User: The target is a thioesterase domain-containing protein from Pseudomonadota. Its site combines an exposed strand with neighboring helices and loops, and the binder is a 77-residue minibinder.

Target: MKFADLLTSCRASGDLGPMVQSIPYANFLDLRIDIKGDEFTCILPFEKKLIGNPVLPALHGGATGGFLECAGLFYLLWKMDTKTLPKTIDFNIDYLRTGQPRDTFANVVMVKLGRRVANLRIEAWQSSPDKPIALGHCNFMLDA

Starting binder: MEKYKEILQKLLKEEGLPDWKVLEVSFKDGIITIRVKNVKTGEKVRANVKVPDDSEENVMNAISIVIVFLLIQKDHN

Backbone model:
Amino acid sequence: MKFADLLTSCRASGDLGPMVQSIPYANFLDLRIDIKGDEFTCILPFEKKLIGNPVLPALHGGATGGFLECAGLFYLLWKMDTKTLPKTIDFNIDYLRTGQPRDTFANVVMVKLGRRVANLRIEAWQSSPDKPIALGHCNFMLDA
Amino acid sequence: MEKYKEILQKLLKEEGLPDWKVLEVSFKDGIITIRVKNVKTGEKVRANVKVPDDSEENVMNAISIVIVFLLIQKDHN
Repeated sequence: MKFADLLTSCRASGDLGPMVQSIPYANFLDLRIDIKGDEFTCILPFEKKLIGNPVLPALHGGATGGFLECAGLFYLLWKMDTKTLPKTIDFNIDYLRTGQPRDTFANVVMVKLGRRVANLRIEAWQSSPDKPIALGHCNFMLDA
Repeated sequence: MEKYKEILQKLLKEEGLPDWKVLEVSFKDGIITIRVKNVKTGEKVRANVKVPDDSEENVMNAISIVIVFLLIQKDHN
């Protein structure tokens, strides 16, 4: 199935789950999307199986960063009427607190929407959104 | 830091991303900067990761982020 066809299907159903499953890295992390009205939350479930996977040690080291990026991408796919996956131009990360062995949540704020570029702030947290464990500031290139 | 450019370039080839060339892996003022360019499309990606030092763990984590980023794009182009 082409990505554009999958995106159209997900928008018709209102469920981004199939879209998440179509991206190997997001599916590997078992990412979930929770949308309640205008509130978008991306969820990284805690799974111990990732600790013992020697094939992906480099990806485990980047999991928080990958999670932040995916949250931004899925937010744009939900929020904007794009036809393709947005492309990241730059990505800035601050690690604020050590992550604990529990689920991680990300919220996304559109800082600025230009004609071809979206600027997002992404905040990852575990116990409280007031105490984020990581922050991302990203610029994404949108469809024409 | 030159060794990390070579490491990243090798990992890009191994991960099926041979069209991406490493332009920079550097550490300055507490920030690891990685820049890559797709030699066929001209597309560029920059990652900046704030870290306390340029330990191997910190640099390899930043490298992992860039690799994940390009793999996501590859699967949907």

How do they fit together?

Advisor: All structures and binding effects here come from computer prediction, not measurement. The binder's third strand pairs with the target's strand, its R46, N48 and K50 making backbone hydrogen bonds to target I89, F91 and I93. Binder E43 and R46 form salt bridges with target K87 and D90. The binder's second helix lies across target Y25 and a glycine-rich stretch. Each mutant is compared with the parent sequence, the best binder up to that point.

User: What do F69R and H76N do together?

Advisor: The pair is predicted to be strongly deleterious. In the parent's second helix, F69 rests against target E69 and T88, and H76 against target F3, I23 and L85. The mutant has no reliable docked structure, so its contacts are unknown. Arginine might seem a match for the target's glutamate, but burying a charge could be costly. Neither substitution can be blamed alone.

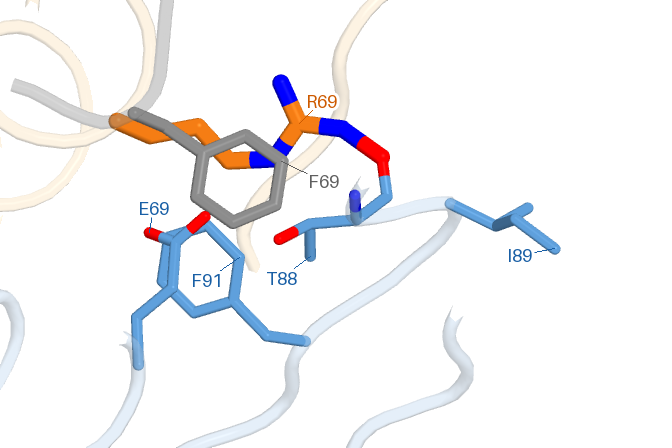
F69R is shown near target E69, T88 and F91, with the old side chain gray, the new one orange and target residues blue. Throughout, dashed lines are the polar contacts of just the one model drawn; only those that persist from model to model count as bonds in the text.

User: What about Q73Y?

Advisor: It is predicted to be deleterious. Binder Q73, on the same helix, only grazes target K87 and T88, whereas tyrosine lies against that lysine. The closer contact does not explain the loss.

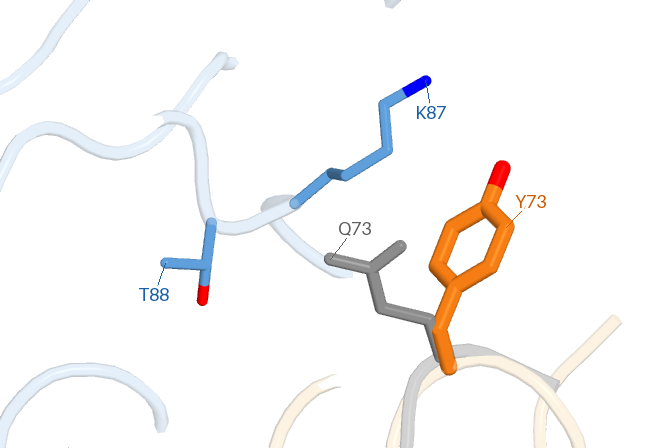
Q73Y is shown with target K87 and T88.

User: And K44Y, R46A and V68A?

Advisor: This mutant is predicted to be deleterious. Binder position 44 stays marginal to the interface. Alanine at 46 keeps the backbone pairing but gives up the salt bridge to target D90, while alanine at 68 keeps target Y25 and loses target L59. Either the missing charge or the smaller nonpolar surface could be responsible.

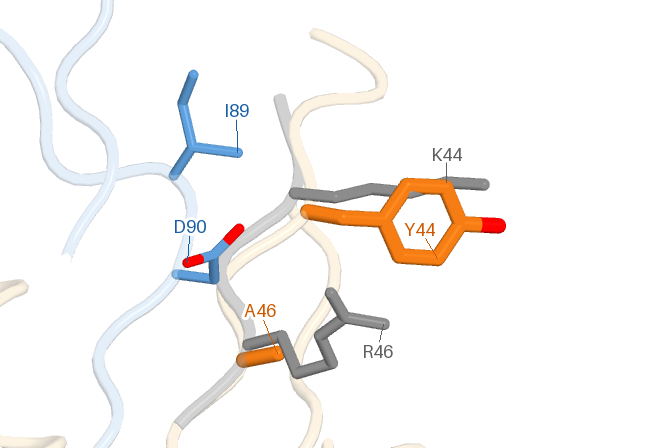
R46A and K44Y appear beside target I89 and D90.

User: How does V68T fare?

Advisor: The prediction is deleterious. Binder V68 touches target Y25 and L59, and threonine retains only the tyrosine. Since threonine is about valine's size, with a hydroxyl replacing a methyl, the result suggests that this spot prefers a nonpolar side chain.

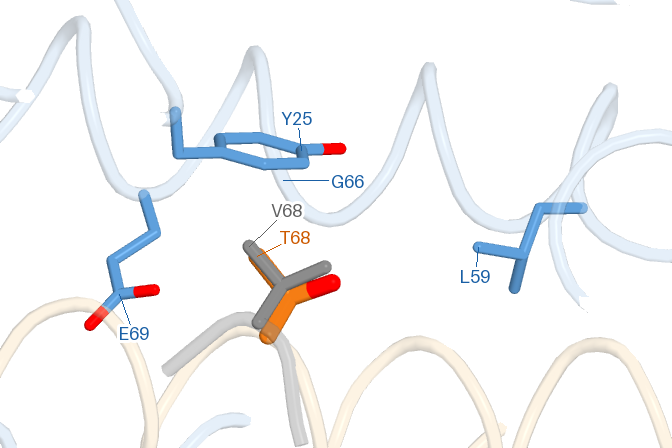
V68T is shown among target Y25, L59, G66 and E69.

User: What happens with I31V, F69K and H76F?

Advisor: Together they are predicted to be strongly deleterious. Binder I31, on the second strand, has no consistent target contact, while F69 and H76 seat the helix against target E69, T88, F3, I23 and L85. The mutant cannot be placed with confidence. A positive charge at binder position 69 is again a suspect, though it is not isolated.

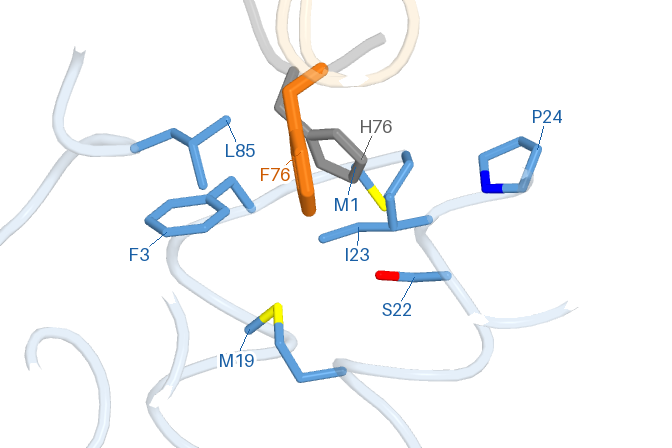
H76F is shown with target residues including F3, I23 and L85.

User: And V68I with F69L?

Advisor: That combination is predicted to be neutral, so the starting binder remains the parent sequence. Isoleucine keeps target Y25 and trades target L59 for G66. Leucine meets target E69 and T88 as phenylalanine does. Both swaps preserve hydrophobic character, which may be why the pair is tolerated.

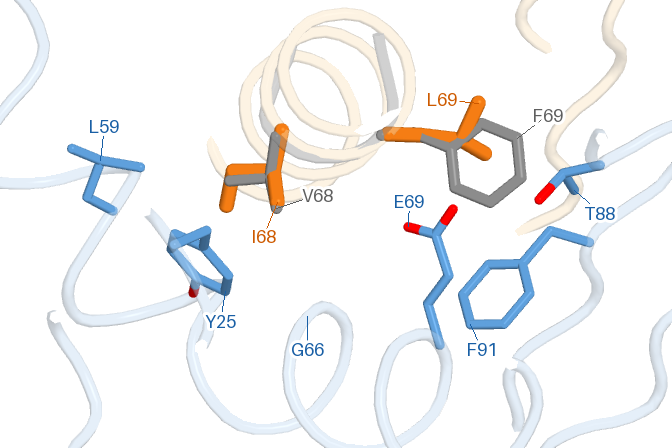
V68I and F69L appear with target Y25, L59, G66, E69 and T88.

User: What comes of R46Y, I65Y and H76M?

Advisor: A strongly deleterious effect is predicted, with no dependable bound structure. Tyrosine cannot replace binder R46's salt bridge to target D90, and methionine alters the helix end beside target F3. Binder I65 sits against target G62, G65 and I93. Glycines let a helix approach closely, so a tyrosine there may not fit, but the three effects cannot be separated.

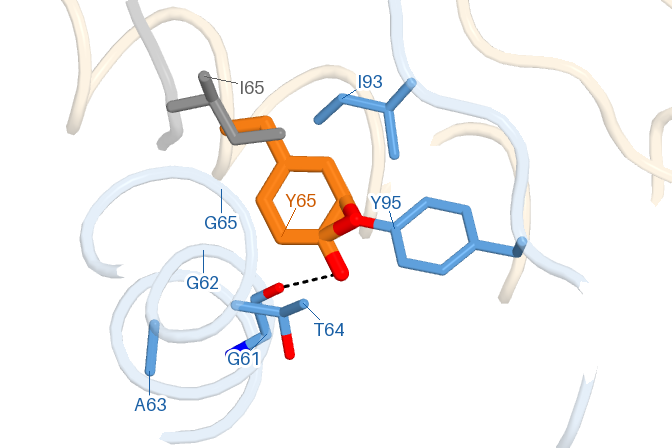
I65Y is shown near target G61, G62, G65, I93 and Y95.

User: How about N61L with V68I?

Advisor: This mutant is predicted to be beneficial and becomes the parent sequence. On the binder helix, N61 contacts target G61, and leucine adds target Y95, plausibly a good partner for a nonpolar side chain. Binder I68 now meets target Y25 and G62 instead of Y25 and L59. The gain comes even though binder S64 loses its hydrogen bond to the target A58 backbone and binder I65 leaves target G65. The credit belongs to the pair.

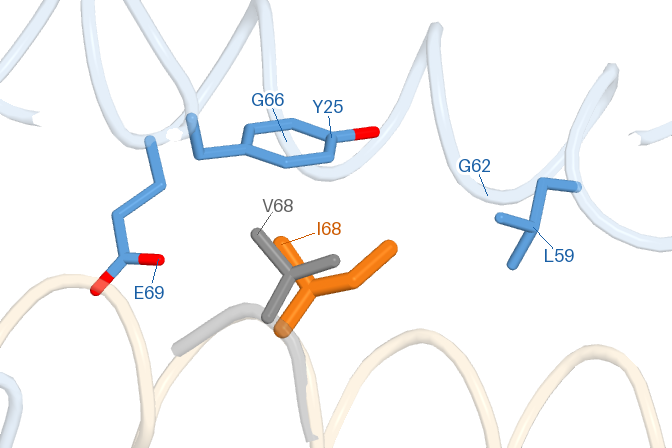
V68I is shown with target Y25, L59, G62 and G66.

User: What does F69L do on this background?

Advisor: It is predicted to be beneficial and is carried forward. Phenylalanine in this parent contacts target E69 and F91, and leucine keeps both, while binder I72 gains target E69 and C70. The smaller side chain may let the helix settle closer. F69L was part of a neutral pair earlier, so its value may depend on its neighbors.

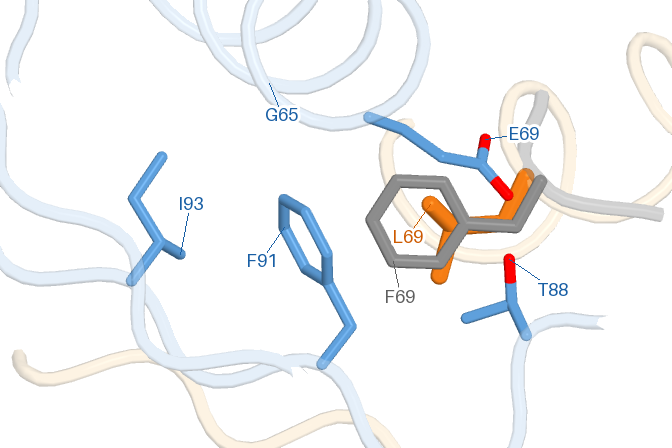
F69L appears among target G65, E69, T88 and F91.

User: And L61D with H76F?

Advisor: These are predicted to be strongly deleterious. Aspartate keeps target G61 but loses target Y95, placing a charge where leucine meets an aromatic ring. Phenylalanine touches target F3 and L85 as histidine does, yet binder Q73 loses its hydrogen bond to the target P86 backbone. The cost could arise at either end of the helix.

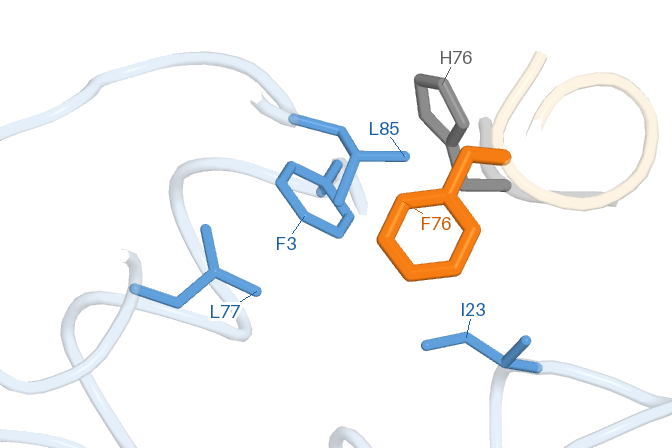
H76F is shown beside target F3, I23, L77 and L85.

User: What is the effect of S64A, I68Y and L69G?

Advisor: The trio is predicted to be strongly deleterious. Binder position 64 only brushes target G62 either way. Tyrosine adds target A63 and G66 to isoleucine's contacts, and binder L71 reaches target Y25. Glycine, however, loses target F91 and nearly all contact with target E69, which binder I72 also leaves. Glycine tends to destabilize helices too, so these losses may outweigh the added contacts.

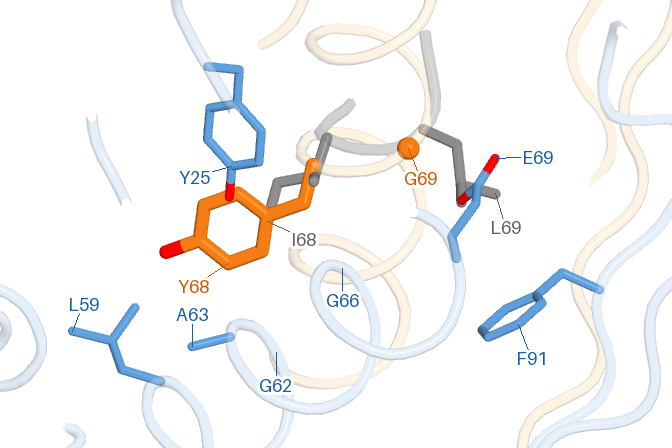
I68Y and L69G appear with target Y25, G62, A63, G66, E69 and F91.

User: What about E43D, K44R and V45L?

Advisor: They are predicted to be beneficial, and all three enter the parent sequence. On the binder's pairing strand, aspartate preserves the salt bridge to target K87, and position 44 stays peripheral. Leucine rests on target T88 and I89, which valine hardly reaches. That extra reach is a plausible explanation, although no mutant tests it alone.

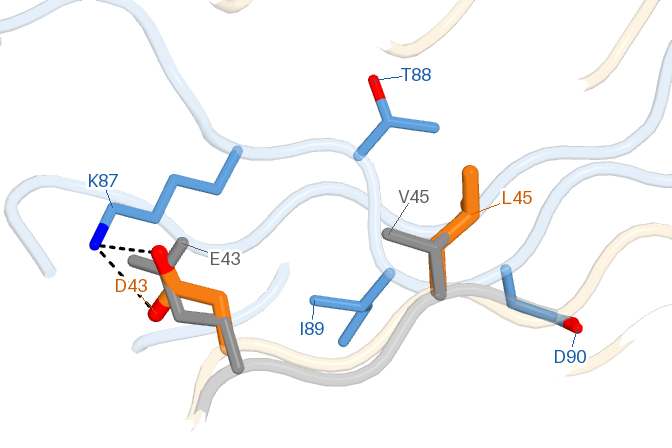
V45L and E43D are shown along target K87, T88, I89 and D90.

User: How do A47V, I65V and D75A compare?

Advisor: The predicted effect is neutral, and the parent sequence stays. Binder V47 sits more fully against target F91 than alanine does, while V65 keeps target F91 but loses Y95. Alanine at binder position 75 still touches target P24. Elsewhere, binder V49 gains target Y95 and binder I72 loses target E69, so gains and losses may cancel.

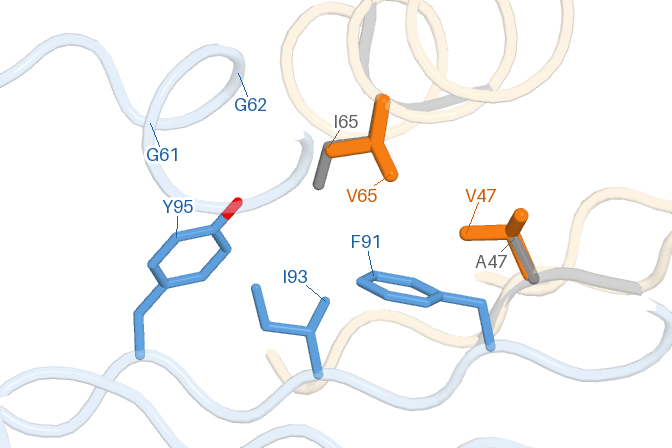
I65V and A47V appear near target F91, I93 and Y95.

User: And I65V alone?

Advisor: It is predicted to be neutral and is not kept. Valine again holds target F91 without Y95, and binder L61 loses target A58. A slightly shorter nonpolar side chain seems sufficient here.

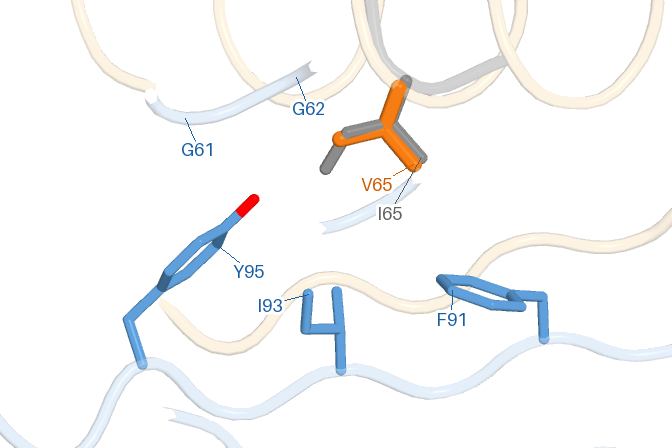
I65V is shown with target G62, F91, I93 and Y95.

User: What does K3E do?

Advisor: This charge reversal is predicted to be neutral, leaving the parent sequence unchanged. The position lies on the binder's first helix, where neither lysine nor glutamate makes lasting contact with the target.

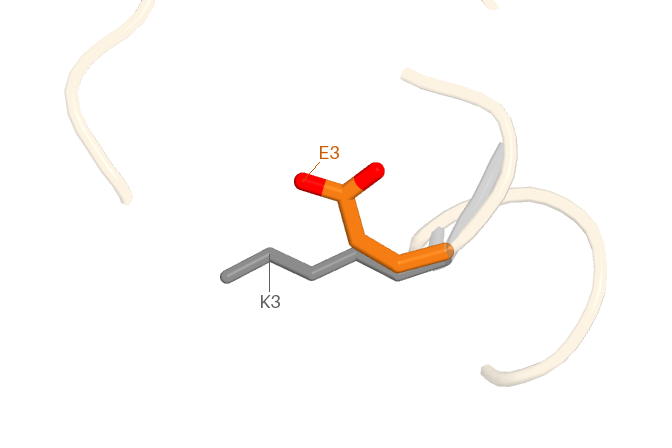
K3E is shown with no target residue close enough to draw.

User: And K50R?

Advisor: The substitution is predicted to be neutral, so lysine stays. Both residues make the backbone hydrogen bond to target I93 and lie against target D94 in a salt bridge, suggesting that either positive side chain serves.

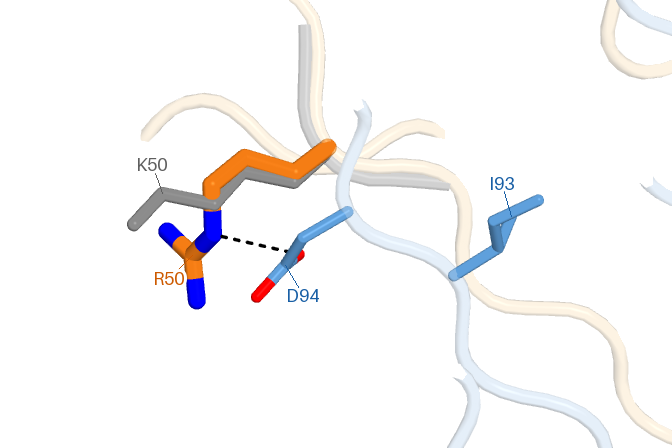
K50R appears beside target I93 and D94.

User: Which design is best overall?

Advisor: It is the one carrying E43D, K44R, V45L, N61L, V68I and F69L. Together these are predicted to be strongly beneficial relative to the start, with a confidently modelled interface.

Final binder: MEKYKEILQKLLKEEGLPDWKVLEVSFKDGIITIRVKNVKTGDRLRANVKVPDDSEENVMLAISIVIILLLIQKDHN

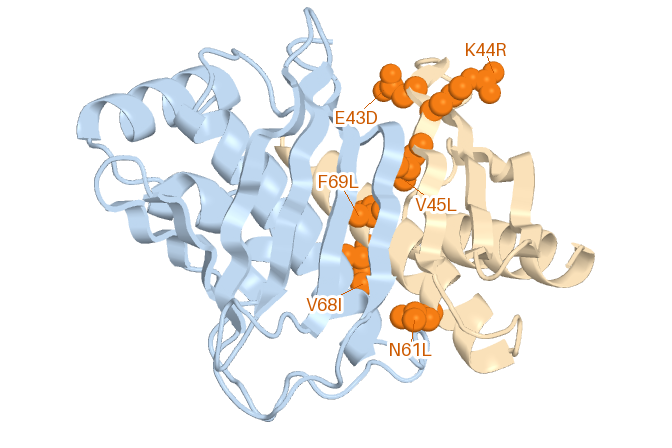
The final complex is shown with the target pale blue, the binder pale orange and side chains that differ from the start as orange spheres.

User: What does this target want from a binder?

Advisor: The predictions favor a paired strand beside a hydrophobic helix face. On the strand, binder positions 46, 48 and 50 supply backbone hydrogen bonds. An acidic residue at 43 faces target K87, basic ones at 46 and 50 face target D90 and D94, and leucine at 45 covers target T88 and I89.

On the helix, the favored binder has leucine at 61 against target Y95, isoleucine or valine at 65 and leucine at 69 against target F91, and isoleucines at 68 and 72 against target Y25. It retains Q73, which hydrogen bonds to target P86 and T88, and H76, beside target F3 and L85.

Single substitutions argue against threonine at binder position 68 and tyrosine at 73. With less certainty, because they occur only in combinations, the predictions also disfavor charges at 61 or 69, glycine at 69, tyrosine at 65 or 68, and replacing binder R46 or H76.